Student: The target is a bacterial ferritin-like domain-containing protein: MAATQELIDGLNEDLAAEYQAVIMYRTYASLVTGPYRPDLKAFFEGEIPDELSHAALLADKVVALGGIPTVRVPEVPVPQDNRGMLESALQAEVETIERYTRRIEQAEAAGEISIKIQLEDLIVDESNHRDDIRRMLKDWR

The starting binder is a nanobody, numbered sequentially rather than by an antibody scheme: QLQLVESGGGLVQAGGSMRLSCAASRNVDNYTRGWHRQAPGKQRELVAKITPLGTTYADSVKGRFTISRDNTKNTVYLQMNSLKVEDTAVYYCAAYDLIDDETYWGQGTQVTVSS

Structure prediction before any mutation:
């Protein structure tokens, strides 16, 4: 069905972005510097298991729908400083929430209510991550 | 308050080119910038945005429009090539403060593409 293929393509877009986030956070955890390095390294490293868990869910759903999980990873920016890394991470979290919101509508249109519910749970997690980064950047100035 | 001022709009023939500019009243280096448009009777839609992750374009303008920014002038640009009648709209620039979850808009500039 066209709606199911649209959902598969969307879930693969989401999966690619989760892979991007894993590589971003692995890279940023190693690149952070200065007096906050221990806290920032732990913060970025701590996000990686959640992003891998999201990727596993998305890939499994793509397979369940008859698709092939993407192996594509969008380009990862390498900012010059810690603030730039946090800004890139914030943008990525905001875009993930937006994609999952659109994906929920596609899942409903395809009759995939279980996928819709699981994506709603992921939005809660991603919203918490976005809020944490916002609070870090607000004090950063 | 942050103010955004668009310029560069006007009348252009189909197939032509036009460049829009949007100057911010203060430093916006840490803001994401974008262009939206609203055709008569339609909802405002994203045209292009430039973020720390790169640039994003609506499918309808991809390959024809280019967004760029000059932080030394607090200005974002939209280069519009191969213009079509369907591109006729009021174009609004935006600055997105993702930290405070606010969006600032300009007043808009009319772009009219004649056949």
């Amino acid at each position: 069905m066209a709606a199911t293929q649209e959902l598969i393509d969307g879930l693969n877009e989401d999966l690619a972005a989760e892979y991007q986030a894993v590589i971003m956070y692995r890279t940023y955890a190693s690149l952070v510097t200065g007096p906050y390095r221990p806290d920032l390294k732990a913060f970025f490293e701590g996000e990686i298991p959640d992003e891998l868990s999201h990727a596993a869910l998305l890939a499994d759903k793509v397979v369940a729908l008859g698709g092939i999980p993407t192996v594509r990873v969008p380009e990862v920016p390498v900012p010059q400083d810690n603030r730039g890394m946090l800004e890139s991470a914030l943008q990525a979290e905001v875009e993930t929430i937006e994609r999952y919101t659109r994906r929920i509508e596609q899942a409903e249109a395809a009759g995939e209510i279980s996928i819709k519910i699981q994506l709603e749970d992921l939005i809660v997690d991603e919203s918490n991550h976005r809020d944490d980064i916002r609070r870090m950047l607000k004090d950063w100035r | 308050q942050l103010q955004l001022v668009e310029s560069g709009g006007g009348l252009v023939q189909a197939g032509g080119s036009m460049r829009l500019s949007c100057a911010a009243s203060r430093n916006v280096d840490n803001y994401t910038r974008g262009w939206h448009r609203q055709a008569p009777g339609k909802q405002r839609e994203l045209v292009a945005k430039i973020t720390p992750l790169g640039t994003t374009y609506a499918d309808s303008v991809k390959g024809r429009f280019t967004i760029s920014r000059d932080n030394t002038k607090n200005t974002v640009y939209l280069q519009m090539n191969s213009l079509k009648v369907e591109d006729t709209a009021v174009y609004y620039c935006a600055a997105y403060d993702l930290i405070d979850d606010e969006t600032y808009w300009g007043q808009g500039t009319q772009v009219t593409v004649s056949s």

Where do they meet?

Tutor: On a mostly helical surface. The binder's CDR2 residues P52 and L53 sit around target S88 and Q91, and T32 in CDR1 hydrogen-bonds to that glutamine. In CDR3, L98 and I99 pack against the target, while D100 and D101 form salt bridges with its K138 and R134. All structures and outcomes here are computed, not measured.

Student: Would P52L help or hurt the interaction with the target?

Tutor: It is predicted to help, and becomes the current lead. Leucine keeps proline's packing against target E87 and Q91, though not S88. Binder N30 and T51 gain hydrogen bonds to target E87 and E95, respectively. Removing the rigid proline may let the loop settle more comfortably.

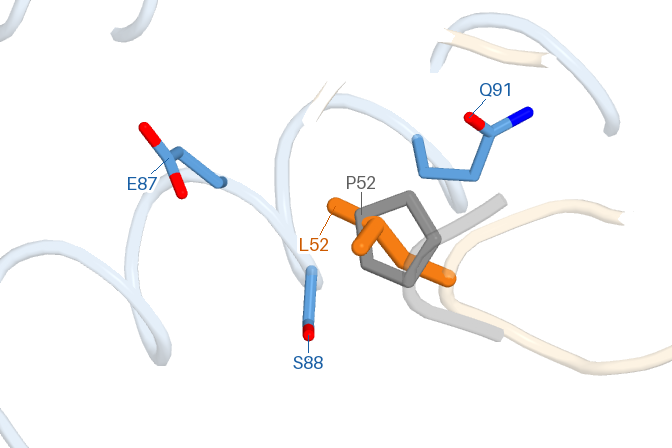
P52L beside target E87, S88 and Q91, with the old side chain gray, the new one orange and target residues blue. Here and below, any dashes link polar atoms that lie close in one sampled model; the text counts only contacts that most of the models share.

Student: Will the target be bound less tightly after L52P and L98I?

Tutor: Yes, less tightly in the prediction. The restored proline only grazes the target. Isoleucine keeps leucine's contacts with target L90, Q91 and R134 but misses V94, perhaps because it branches closer to the backbone. Either substitution could be responsible, and neither is kept.

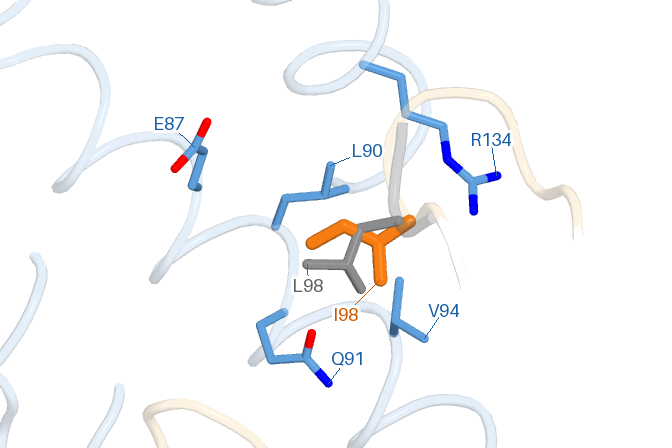
L98I with target E87, L90, Q91, V94 and R134.

Student: Does combining D29S, I50H, T56D and T103Y weaken binding?

Tutor: No, it strengthens predicted binding, and all four enter the current lead. None of the old residues had a steady target contact. Now H50 brushes target Q91 and E95, and D56 sits near the like-charged target E13, which hardly explains a gain. The benefit may be indirect: although binder N30 and T32 lose hydrogen bonds, T51 packs against target E95, and L52 gains packing with target P77 and a backbone hydrogen bond to Q20.

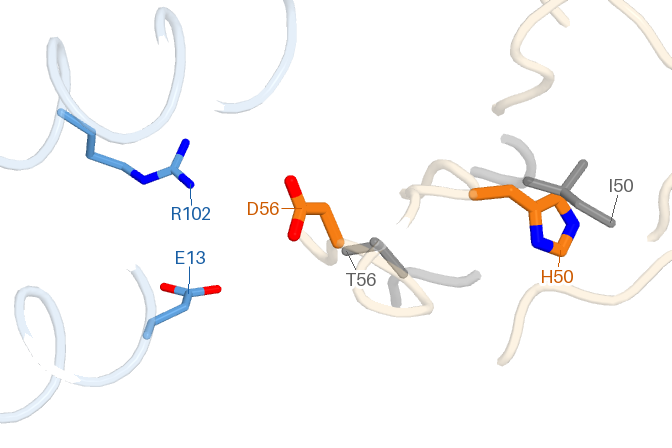
T56D and I50H with target E13 and R102.

Student: Do N30H, T32I, L53D and L98V weaken the interaction?

Tutor: Yes, the modelled interaction weakens. In the current lead, L53 lies against target E13, A17, P74 and R99. Aspartate trades these for E75 and approaches E95, which probably repels it. The shorter V98 loses target Q91 and V94. I32 gains packing with Q91, but the set is dropped.

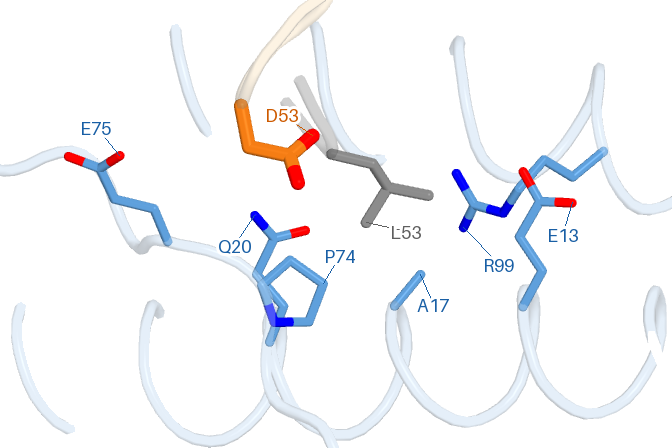
L53D with target E13, A17, Q20, P74, E75 and R99.

Student: What do you predict for complex formation with T32D, T51S, L53F and I99V?

Tutor: It is predicted to be strongly disfavoured. The binder shifts, with F53 lying against target P77, S88, Q91 and A92, much of the patch that binder L52 occupies in the current lead. L52 loses its hydrogen bond to target Q20, and S51 only skims target E95. The bulky ring may drive the shift, but this trial doesn't isolate it.

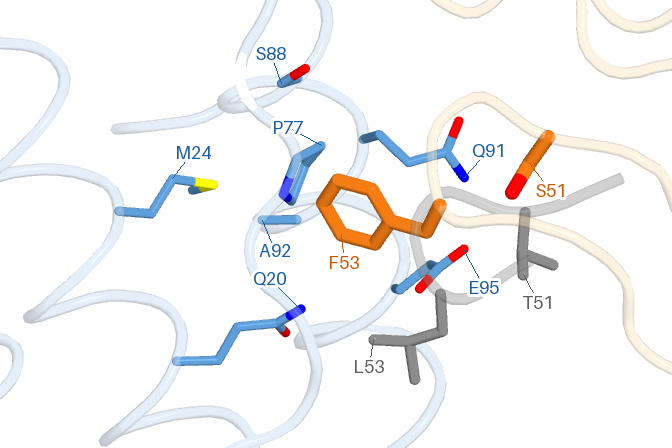
L53F and T51S near target P77, S88, Q91, A92 and E95, with the old binder laid onto the new pose.

Student: What is your verdict on D56N with I99H: a help, a hindrance, or neither?

Tutor: A large predicted hindrance. N56 removes the like-charge pairing with target E13, and H99 keeps target L137 while adding L90, both seemingly harmless. However, binder D100 loses its salt bridge to target K138, and N30 its packing with target E87. These losses may contribute, though they don't clearly explain so large a drop.

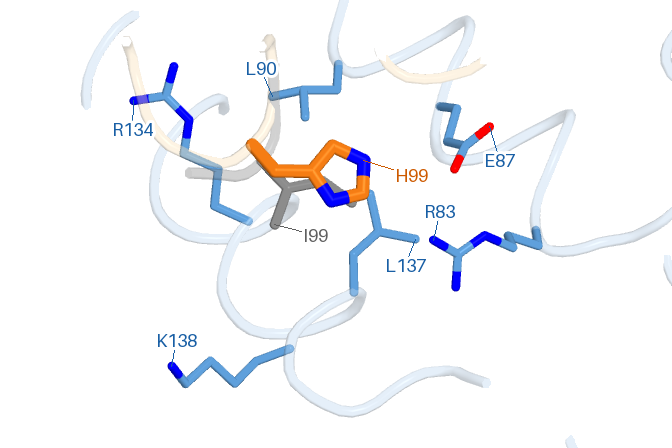
I99H with target L90, R134, L137 and K138.

Student: Would I99Q alone help or hurt?

Tutor: Hurt, according to the prediction. Glutamine still rests on target L137 and adds hydrogen bonds with it and R134, yet the salt bridge from binder D100 again disappears. Polar groups must shed water to pair up, so the new bonds may not repay replacing a hydrophobic side chain.

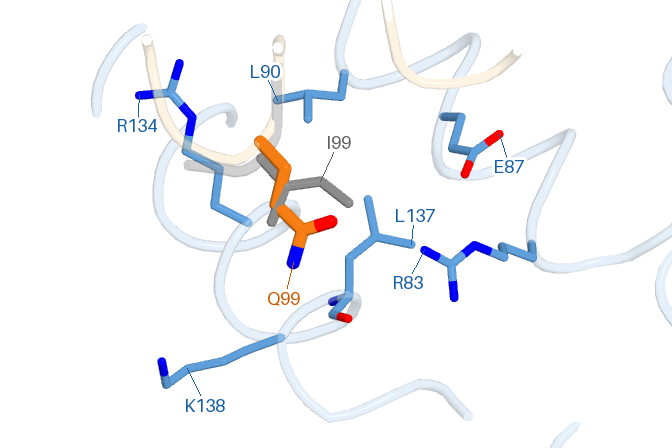
I99Q with target L90, R134, L137 and K138.

Student: Will the target be bound less tightly after L52D?

Tutor: Yes, far less tightly, as modelled. Leucine nestles among target M24, P77, Q91 and A92, while its backbone hydrogen-bonds to Q20 and E95. Aspartate exchanges all that for a hydrogen bond to S88. A charge probably suits this largely nonpolar patch poorly, even with a new salt bridge between binder K49 and target E95.

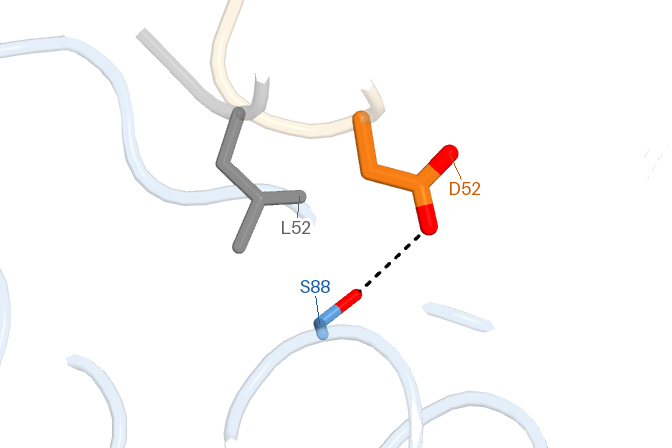
L52D beside target S88, with the old binder laid onto the new pose.

Student: Does L53Y with D101R weaken binding?

Tutor: Yes, predicted binding falls sharply. Tyrosine keeps target A17 and P74 but loses E13 and R99. R101 puts a positive charge beside target R134, where aspartate offered a complementary one, and binder Y96 loses its hydrogen bond to that arginine. Both repulsion and poorer packing are plausible causes.

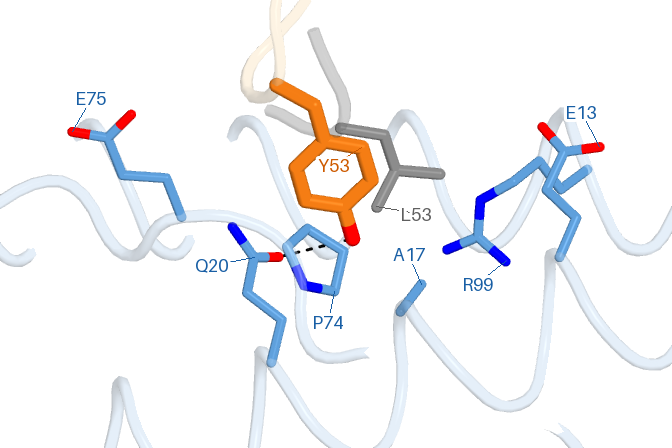
L53Y with target E13, A17, P74 and R99.

Student: Do S29D, T32D, H50I and L52P weaken the interaction?

Tutor: Yes, the computed interaction is weaker. Proline returns to target E87, S88 and Q91, without leucine's backbone hydrogen bonds or its reach to M24, P77 and A92. D32 gains a hydrogen bond to target Q91, while D29 and I50 make no lasting contact. Losing leucine is a likely contributor, given the earlier P52L trial.

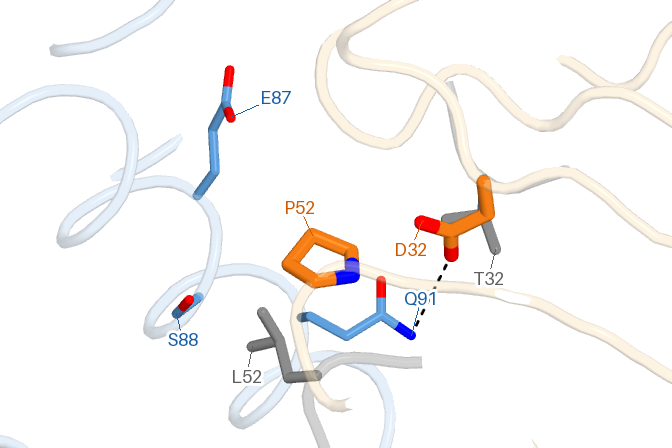
L52P and T32D near target E87, S88 and Q91, with the old binder laid onto the new pose.

Student: How would N30Y, L52Q, D56S and L98Q affect complex formation?

Tutor: It is predicted to be disfavoured. Q52 preserves the backbone hydrogen bonds and adds bonds to target S88, but loses M24 and P77. Q98 likewise loses target V94. Both glutamines give up nonpolar contacts, suggesting that leucine suits these spots better, although the other substitutions may matter too.

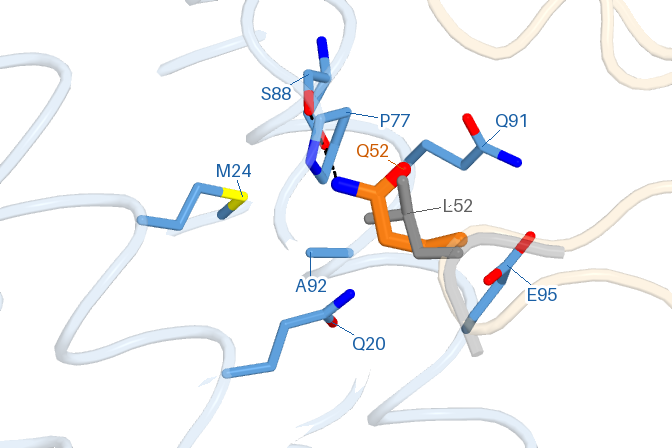
L52Q with target Q20, M24, P77, S88, Q91, A92 and E95.

Student: Are N30D, T32V, L53A and I99P a help, a hindrance, or neither?

Tutor: A hindrance, by prediction. D30 brings a negative charge close to target E87. Alanine seems too short to fill leucine's place and only brushes target Q20 and P74, while binder L52 loses its bond to Q20. P99 retains target L137 and adds L90. The blame can't be assigned to one substitution.

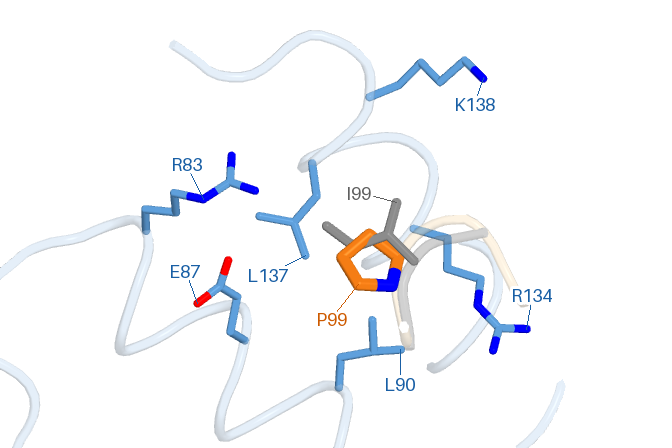
I99P with target L90, R134, L137 and K138.

Student: Would V28T, S29D, Y31D and H50I help or hurt?

Tutor: They are expected to hurt greatly. Of the old residues, only H50 even grazes the target, and none of the new ones makes steady contact. Yet binder T51 loses its packing with target E95, and L52 loses target P77 and its bond to Q20. This reverses gains that arrived with S29 and H50, hinting at an indirect effect on how the loops sit.

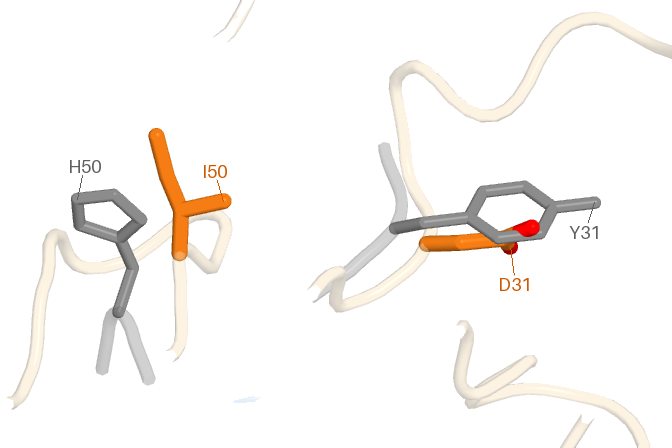
H50I and Y31D, with no target residue close enough to be drawn.

Student: Will the target be bound less tightly after N30G and D100Y?

Tutor: No, more tightly in the prediction, so both join the current lead. Where N30 packed against target E87, the G30 backbone now hydrogen-bonds to it, as does binder S29. Glycine's flexibility may allow this. Y100 replaces the salt bridge to target K138 with packing, and binder I99 also reaches that lysine. Neither substitution can be credited alone.

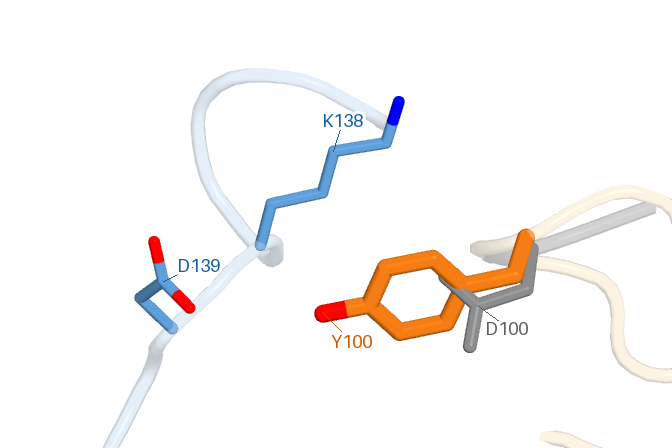
D100Y with target K138 and D139.

Student: Does S29I weaken binding?

Tutor: Yes, it is predicted to, so serine stays. Isoleucine has no hydroxyl to hydrogen-bond with target E87, and the backbone bond from binder G30 goes too. A small polar residue seems to suit this spot.

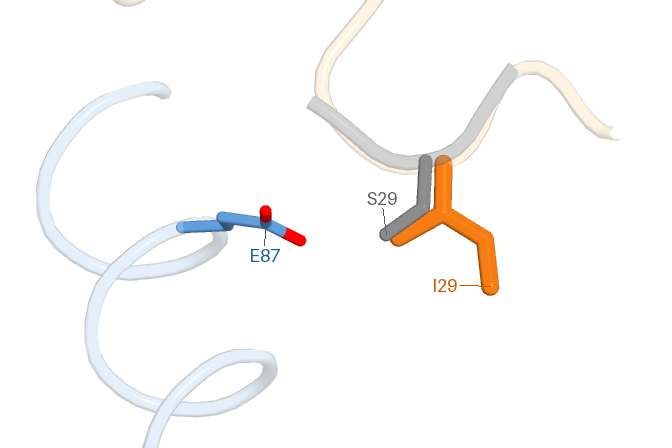
S29I beside target E87.

Student: Which design comes out best overall?

Tutor: The one carrying D29S, N30G, I50H, P52L, T56D, D100Y and T103Y. It is predicted to bind far better than the start, with a confidently modelled interface: QLQLVESGGGLVQAGGSMRLSCAASRNVSGYTRGWHRQAPGKQRELVAKHTLLGTDYADSVKGRFTISRDNTKNTVYLQMNSLKVEDTAVYYCAAYDLIYDEYYWGQGTQVTVSS

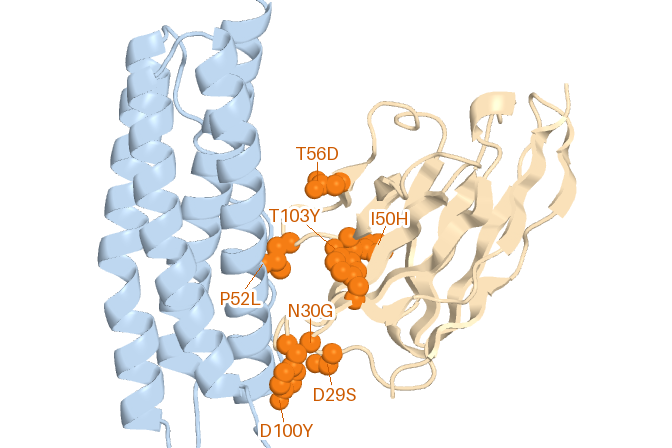
The final complex, with the target pale blue, the binder pale orange and side chains that differ from the start as orange spheres.

Student: What does this target want from a binder?

Tutor: The predictions favour aliphatic side chains at the main contacts: L52 among target M24, P77, Q91 and A92; L53 against target E13, A17, P74 and R99; L98 on target L90, Q91 and V94; and I99 beside target L137 and K138. Single substitutions support L52 and I99, whereas the case for L53 and L98 rests on combined ones.

Around these, they favour small residues at binder 29 and 30 that offer hydrogen bonds to target E87, together with Y100 against target K138 and an acidic D101 beside target R134. They disfavour aspartate or proline at binder 52, glutamine at 99 and isoleucine at 29. Designs with aromatic, tiny or acidic residues at 53, or arginine at 101, also fare worse. Above all, the predictions favour keeping nonpolar packing over trading it for extra hydrogen bonds.